# Substitutions in a nanobody designed against YgiN

The target was quinol monooxygenase YgiN from Cytophagales: MALSTEQAFSQPKPQLVRMAQIVVDPAQLEAYNAALKEEIDASIRLEPGVLTLYAMSEKDNPTHITILEIYADSAAYKAHIQTPHFLKYKTGTKDMVTSLKLVETVPLIPGMKIKE

The starting nanobody, numbered sequentially rather than by an antibody scheme: QVQLVESGGGLVQAGGSLRLSCAASGRTSRINTIGWFRQAPGKEREIVGAIRWEGGSTYYADSVRGRVTISRDYAQNTVYLQMNSLKPEDTAVYYCAASFAETPKPMEDPGEYDYWGQGTQVTVSS

The predicted pose of the binder on its target:
């Protein structure tokens, strides 16, 4: 059951999918969430290559935040991190974030979409 | 709450060598990666190389591979960029930068870095 050459040729270019795992200073959580909302809203509105920035916090531990990030490709990611709205977020929150872990992932089901 | 100060820039003839220093202070325990970047006039800031704060593994851009070495002095919290066989196209302002992100891959893009030094000028004469 080896993957066929035909499947390889028909596969779309892989999206870049990763998770950011963030711990926020509790005293600055409200300010951090506001900055994150502004950045995500601008990114989704302005950047066709930013497909998902789905931010969530642990139910019983709101300082622990995960963002599912999906970009059309590596070029879209590189463009995203050079935007004024990303840089404003990055600069403004650098002292609010106590821990950041970037987890690279491989999509198990290519082409999955968040259903509307 | 990390501060980075570059030093060691200057004028050097083509074929020469120069060692840049990046002294880190403040909450240096937050640092996961130190990167060296450069920006020539009219160009975008580009990666030269990077070093993991822990373990000391290094990454080098193709344009400088074989001519530069990045190392760390653990006692002084200082990272060095040794540049050899310098060319006029190496003329630029050189920056060090620090990233908090725990990541398995080298961080090549400036937007992935959290703190920046003010830069040191390197000029390579022909």
């Amino acid at each position: 059951m080896a993957l066929s050459t035909e499947q390889a040729f028909s596969q779309p270019k892989p999206q870049l999918v990763r998770m950011a795992q963030i711990v926020v200073d509790p005293a600055q959580l409200e300010a951090y969430n506001a900055a994150l909302k502004e950045e995500i809203d601008a990114s989704i509105r302005l950047e066709p290559g930013v497909l998902t920035l789905y931010a969530m916090s642990e139910k019983d531990n709101p300082t622990h935040i995960t963002i599912l990030e999906i970009y059309a490709d590596s070029a879209a990611y590189k463009a995203h991190i050079q935007t004024p709205h990303f840089l404003k977020y990055k600069t403004g929150t650098k002292d609010m974030v106590t821990s950041l872990k970037l987890v690279e992932t491989v999509p198990l089901i290519p082409g999955m979409k968040i259903k509307e | 709450q990390v501060q980075l100060v570059e030093s060691g820039g200057g004028l050097v003839q083509a074929g020469g060598s120069l060692r840049l220093s990046c002294a880190a202070s403040g909450r240096t325990s937050r640092i996961n990666t130190i990167g060296w970047f450069r920006q020539a006039p009219g160009k975008e800031r580009e990666i030269v190389g990077a070093i993991r704060w822990e373990g000391g593994s290094t990454y080098y851009a193709d344009s400088v591979r074989g001519r530069v070495t990045i190392s760390r002095d653990y006692a002084q919290n200082t990272v060095y960029l040794q540049m050899n066989s310098l060319k006029p196209e190496d003329t630029a302002v050189y920056y060090c930068a620090a990233s908090f992100a725990e990541t398995p891959k080298p961080m090549e893009d400036p937007g992935e870095y959290d703190y920046w030094g003010q830069g040191t000028q390197v000029t390579v004469s022909s």

Every structure and binding outcome described here was computed, not measured.

## Variant 1

E102S changed the nanobody's CDR3 residue Glu102, which formed backbone-to-backbone hydrogen bonds with target Leu100 and Leu102 and lay against target Lys101. The variant was a poorer predicted binder and was dropped. Serine kept those contacts. Elsewhere, binder Glu112 traded target Ile81 for a salt bridge with target Arg18, and binder Thr103 left target Leu102, so the cost may have been indirect.

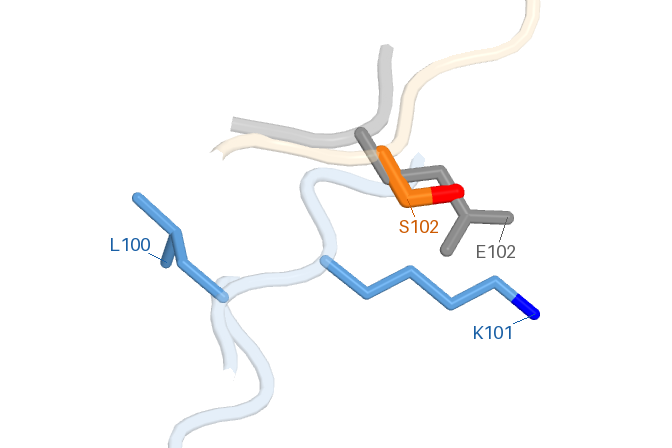
E102S beside target Leu100 and Lys101, with the old side chain gray, the new one orange and target residues blue. These views use one predicted model apiece and draw its polar contacts as dashes; only those that persist from model to model count as bonds in the text.

## Variant 2

F100W, T103R and G111A came together in CDR3. Phe100 had rested on target Lys94 and Thr103 on target Leu102, while Gly111 grazed target Ile81, Phe86, Leu87 and Lys90. This was a far poorer predicted binder. It could not be placed reliably on the target, so no contacts explained the loss.

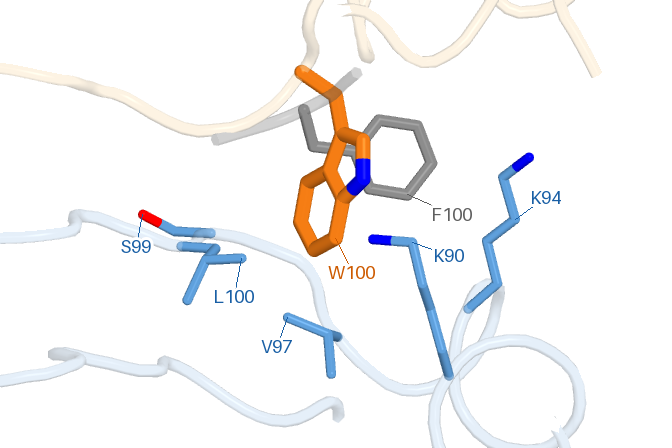
F100W with target Lys90, Lys94, Val97 and Leu100.

## Variant 3

G111F put an aromatic ring at that lightly touching glycine. A poorer predicted binder resulted. Phe111 met target Ile81, Gln82 and Leu87, but binder Lys105 lost its packing and salt bridge with target Glu104. The bulky ring may have displaced the loop.

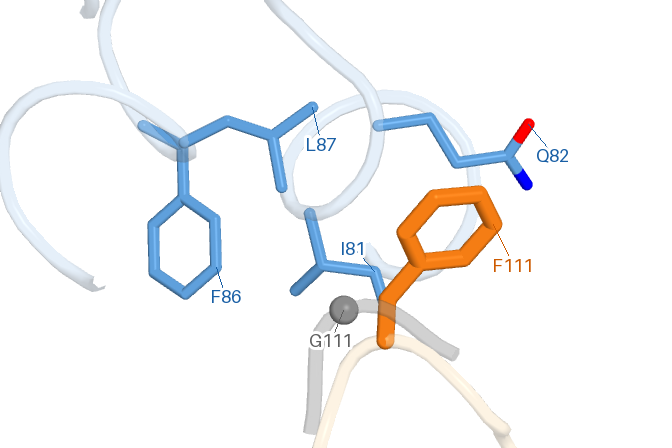
G111F with target Ile81, Gln82, Phe86 and Leu87.

## Variant 4

Y115I replaced a CDR3 tyrosine that leaned on target Lys94 and hydrogen-bonded to target Asp95. It gave a poorer predicted binder, leaving the starting nanobody as the working design. Isoleucine still touched Lys94, but its side chain could not hydrogen-bond, which probably explained the decline.

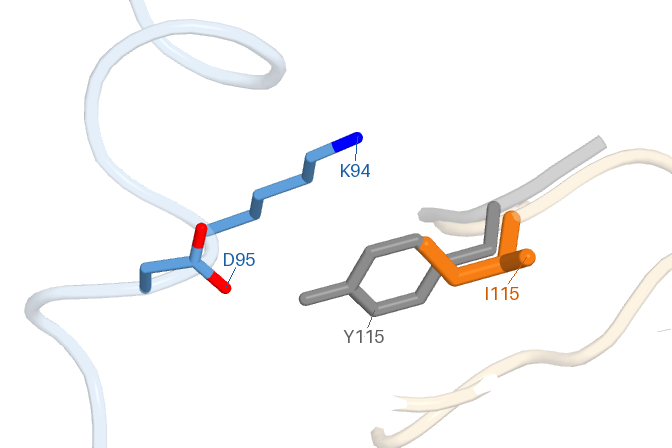
Y115I with target Lys94 and Asp95.

## Variant 5

P104V, D109E and E112Y altered CDR3. Pro104 had brushed target Leu102 and Glu104, and Asp109 lay against target Lys78 and Ile81. Glu112 touched target Tyr77 and Ile81, hydrogen-bonding to the tyrosine. The combination was a much poorer predicted binder. No dependable bound arrangement emerged, and no single substitution could be blamed.

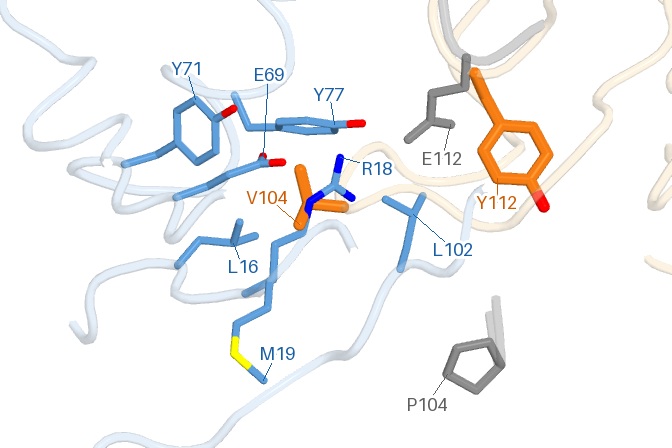
P104V and E112Y laid onto the earlier design's pose, with target Arg18, Tyr77 and Leu102.

## Variant 6

R52L in CDR2 accompanied P104R in CDR3. Arg52 had no consistent target contact, and Pro104 only skimmed target Leu102 and Glu104. The pair made a better predicted binder, which became the working design.

Neither new residue held a steady contact. Binder Glu112 gained a salt bridge with target Arg18 but left target Ile81, and binder Lys105 lost its hold on target Glu104. These shifts had also appeared in poorer variants, so they did not explain the gain.

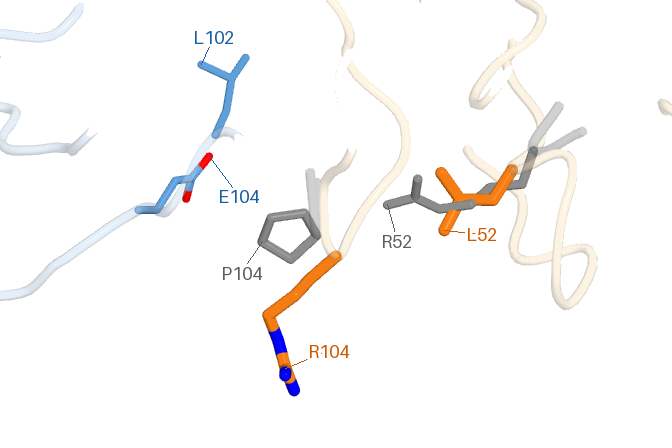
P104R and R52L with target Leu102 and Glu104.

## Variant 7

E112L replaced the CDR3 glutamate that now paired with target Arg18 and both touched and hydrogen-bonded to target Tyr77. This variant was a poorer predicted binder. Leucine lost both partners and settled against target Ile81. Binder Asp109 exchanged packing for a salt bridge at target Lys78, and binder Arg30 lost a salt bridge to target Asp95. The site probably suited a polar group able to accept Tyr77's hydrogen bond.

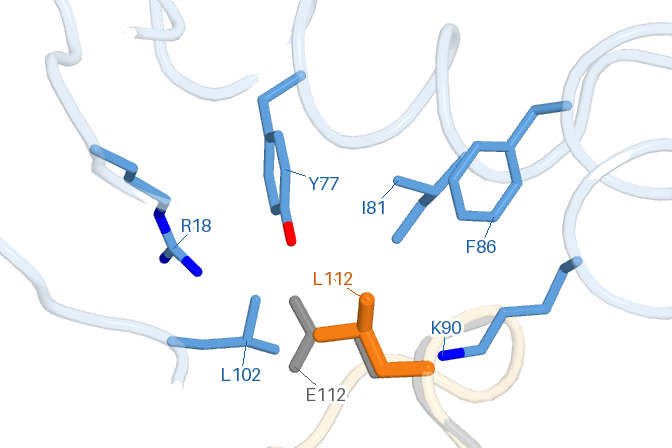
E112L with target Arg18, Tyr77 and Ile81.

## Variant 8

D109Y changed the CDR3 aspartate lying against target Lys78 and Ile81. This substitution alone yielded a better predicted binder and was carried forward. Tyr109 kept both contacts and added target Tyr77, suggesting that its broad ring covered this helical surface more fully. Binder Glu112 regained Ile81 and lost its salt bridge to target Arg18, so that bridge appeared dispensable.

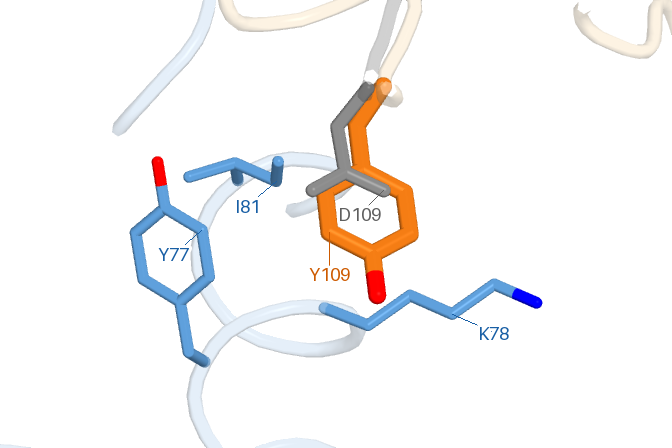
D109Y with target Tyr77, Lys78 and Ile81.

## Variant 9

N32Y in CDR1 joined S99D and R104S in CDR3, all at positions without lasting target contacts. The variant was a comparable predicted binder and was not adopted. Of the new residues, only Asp99 engaged the target, through a salt bridge with Lys90. Binder Asp114 replaced binder Phe100 against target Lys94. Any benefit from the added charge pair was apparently small or offset.

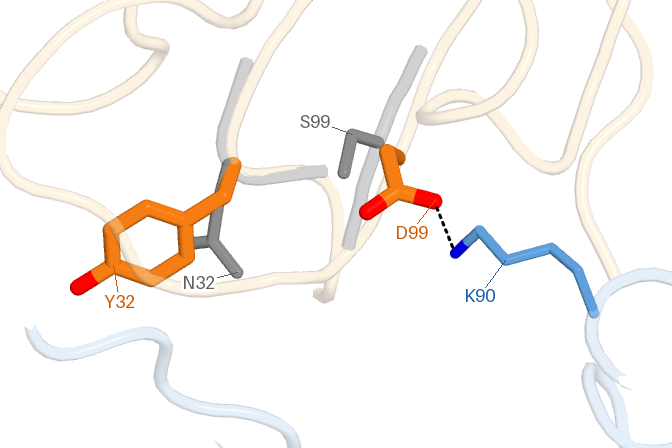
S99D and N32Y with target Lys90.

## Variant 10

N32Y returned, with E108L and G111P in CDR3. Asn32 and Glu108 lacked steady contacts, and Gly111 still only grazed target Ile81, Phe86, Leu87 and Lys90. The result was a better predicted binder, and all three substitutions entered the working design.

Pro111 nestled against target Ile81 and Leu87, while binder Tyr32 and Leu108 made no consistent contact. Proline's compact ring may have added nonpolar packing and stiffened the loop, although its contribution was not isolated.

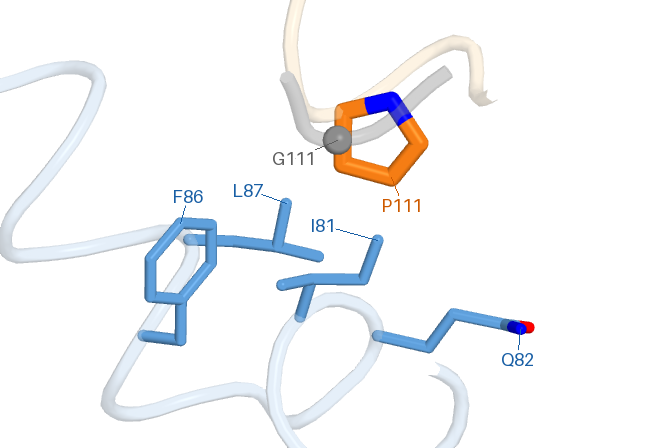
G111P with target Ile81, Gln82, Phe86 and Leu87.

## Variant 11

Y109E, D114K and Y115H were combined in CDR3. Tyr109 had covered target Tyr77, Lys78 and Ile81. Asp114 had a salt bridge to target Lys90 and a backbone hydrogen bond to target Lys94, while Tyr115 now only brushed target Lys94 and Asp95.

The variant was a far poorer predicted binder, and its position on the target was uncertain. Removing the ring at 109 and placing a positive charge near Lys90 were plausible causes that could not be separated.

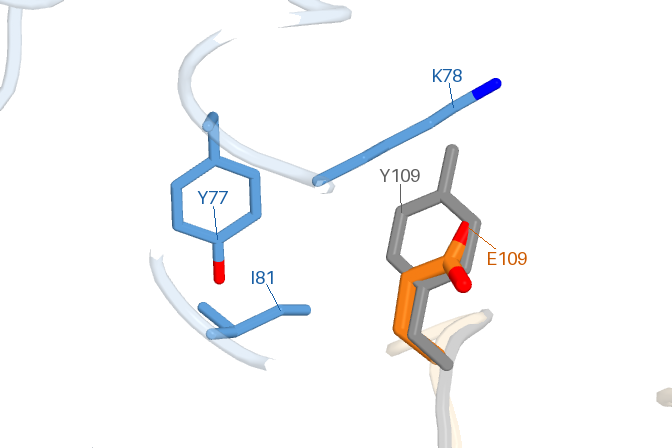
Y109E laid onto the earlier design's pose, with target Tyr77, Lys78 and Ile81.

## Variant 12

R30Q in CDR1 came with K105Q and D114L in CDR3. Arg30 had hydrogen-bonded to the backbone of target Val97, Lys105 skimmed target Glu104, and Asp114 held target Lys90 and Lys94. Together the substitutions produced a poorer predicted binder.

Gln30 only grazed target Thr98, Gln105 had no stable partner, and Leu114 touched both lysines without the former polar bonds. Binder Phe100 also left target Lys94 and Leu100. Any of these losses might have contributed.

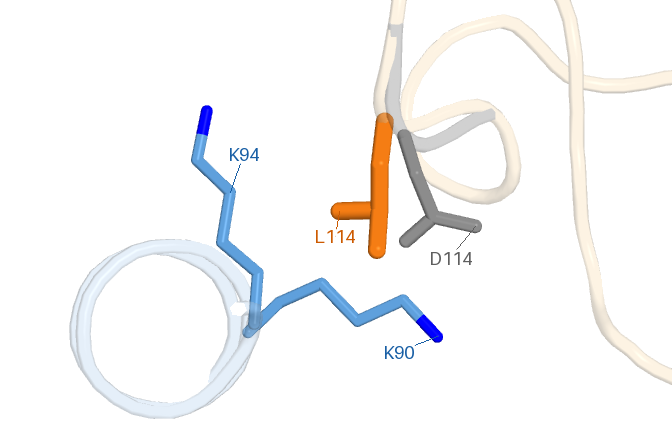
D114L with target Lys90 and Lys94.

## Variant 13

P111Y replaced the CDR3 proline resting on target Ile81 and Leu87. The tyrosine version was a poorer predicted binder. It kept both contacts and added target Gln82, the same set phenylalanine had reached. Both aromatic substitutions fared badly, suggesting that a large ring fitted awkwardly here.

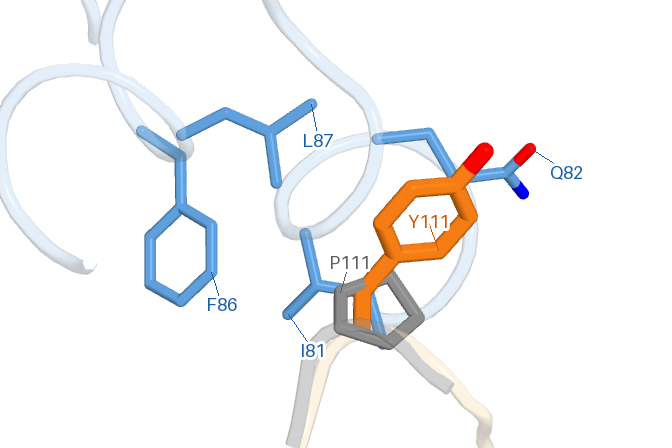
P111Y with target Ile81, Gln82, Phe86 and Leu87.

## Variant 14

E102I, T103R and E112M altered CDR3. Glu102 had paired with the target's Leu100 to Leu102 strand, Thr103 touched target Leu102, and Glu112 contacted target Tyr77 and Ile81. A much poorer predicted binder emerged.

Ile102 preserved the strand contacts. Arg103 kept target Leu102 and formed a salt bridge with target Glu104, but approached the positively charged target Arg18. Met112 retained only Ile81. Charge repulsion and the lost Tyr77 hydrogen bond may both have hurt.

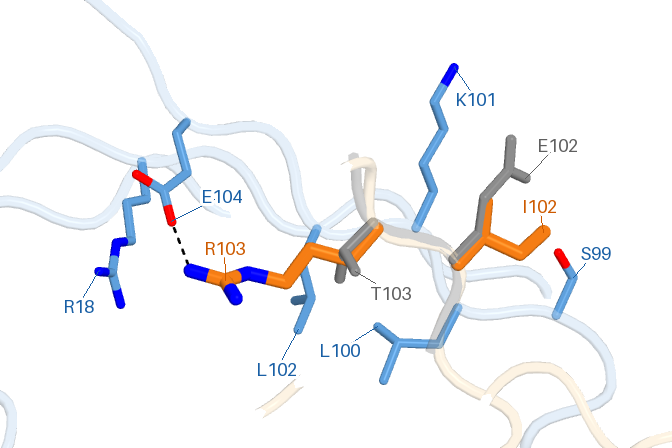
E102I and T103R with target Arg18, Leu100, Lys101, Leu102 and Glu104.

## Variant 15

Y109V replaced the CDR3 tyrosine spanning target Tyr77, Lys78 and Ile81. It made a poorer predicted binder and was not kept. Valine retained Lys78 and Ile81 but missed Tyr77. Binder Thr103 also lost target Leu102, and binder Pro111 lost target Leu87. Position 109 seemed to need reach as well as nonpolar surface.

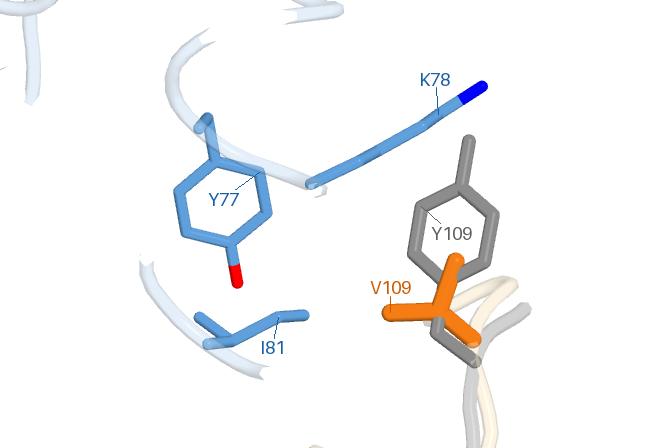
Y109V with target Tyr77, Lys78 and Ile81.

## The final design and what the target favored

Variant 10 was the best overall and a far better predicted binder than the start. It carried N32Y, R52L, P104R, E108L, D109Y and G111P.

Its sequence: QVQLVESGGGLVQAGGSLRLSCAASGRTSRIYTIGWFRQAPGKEREIVGAILWEGGSTYYADSVRGRVTISRDYAQNTVYLQMNSLKPEDTAVYYCAASFAETRKPMLYPPEYDYWGQGTQVTVSS

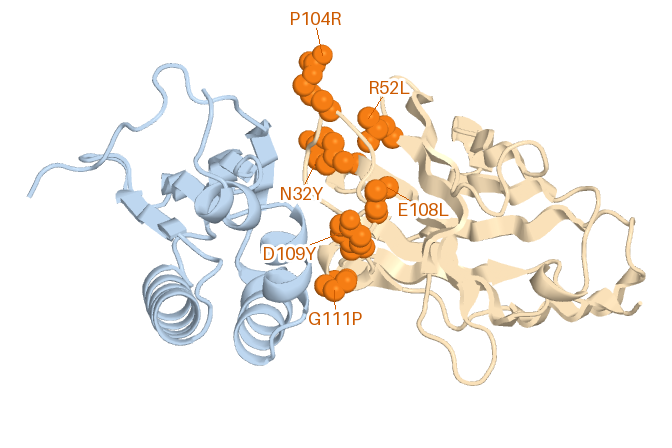
The final complex, with the target pale blue, the binder pale orange and side chains that differ from the start as orange spheres.

The predictions favored an interface carried mainly by CDR3. Binder residues 100 to 103 lay along the target's Leu100 to Leu102 strand, with Phe100, Ala101 and Thr103 supplying packing and Glu102 pairing through its backbone. On the helical surface around target Ile81, the predictions favored a broad aromatic side chain at binder position 109 and, less certainly, a compact proline at 111.

They also favored keeping the polar links from binder Glu112 to target Tyr77 and, on less direct evidence, from binder Asp114 to target Lys90 and Lys94 and from binder Arg30 to target Val97. In the binder, they disfavored large aromatics at 111, serine at 102, valine at 109, leucine at 112 and isoleucine at 115. Positive charges at 103 and 114 also looked unfavorable, though each was tested only alongside other substitutions.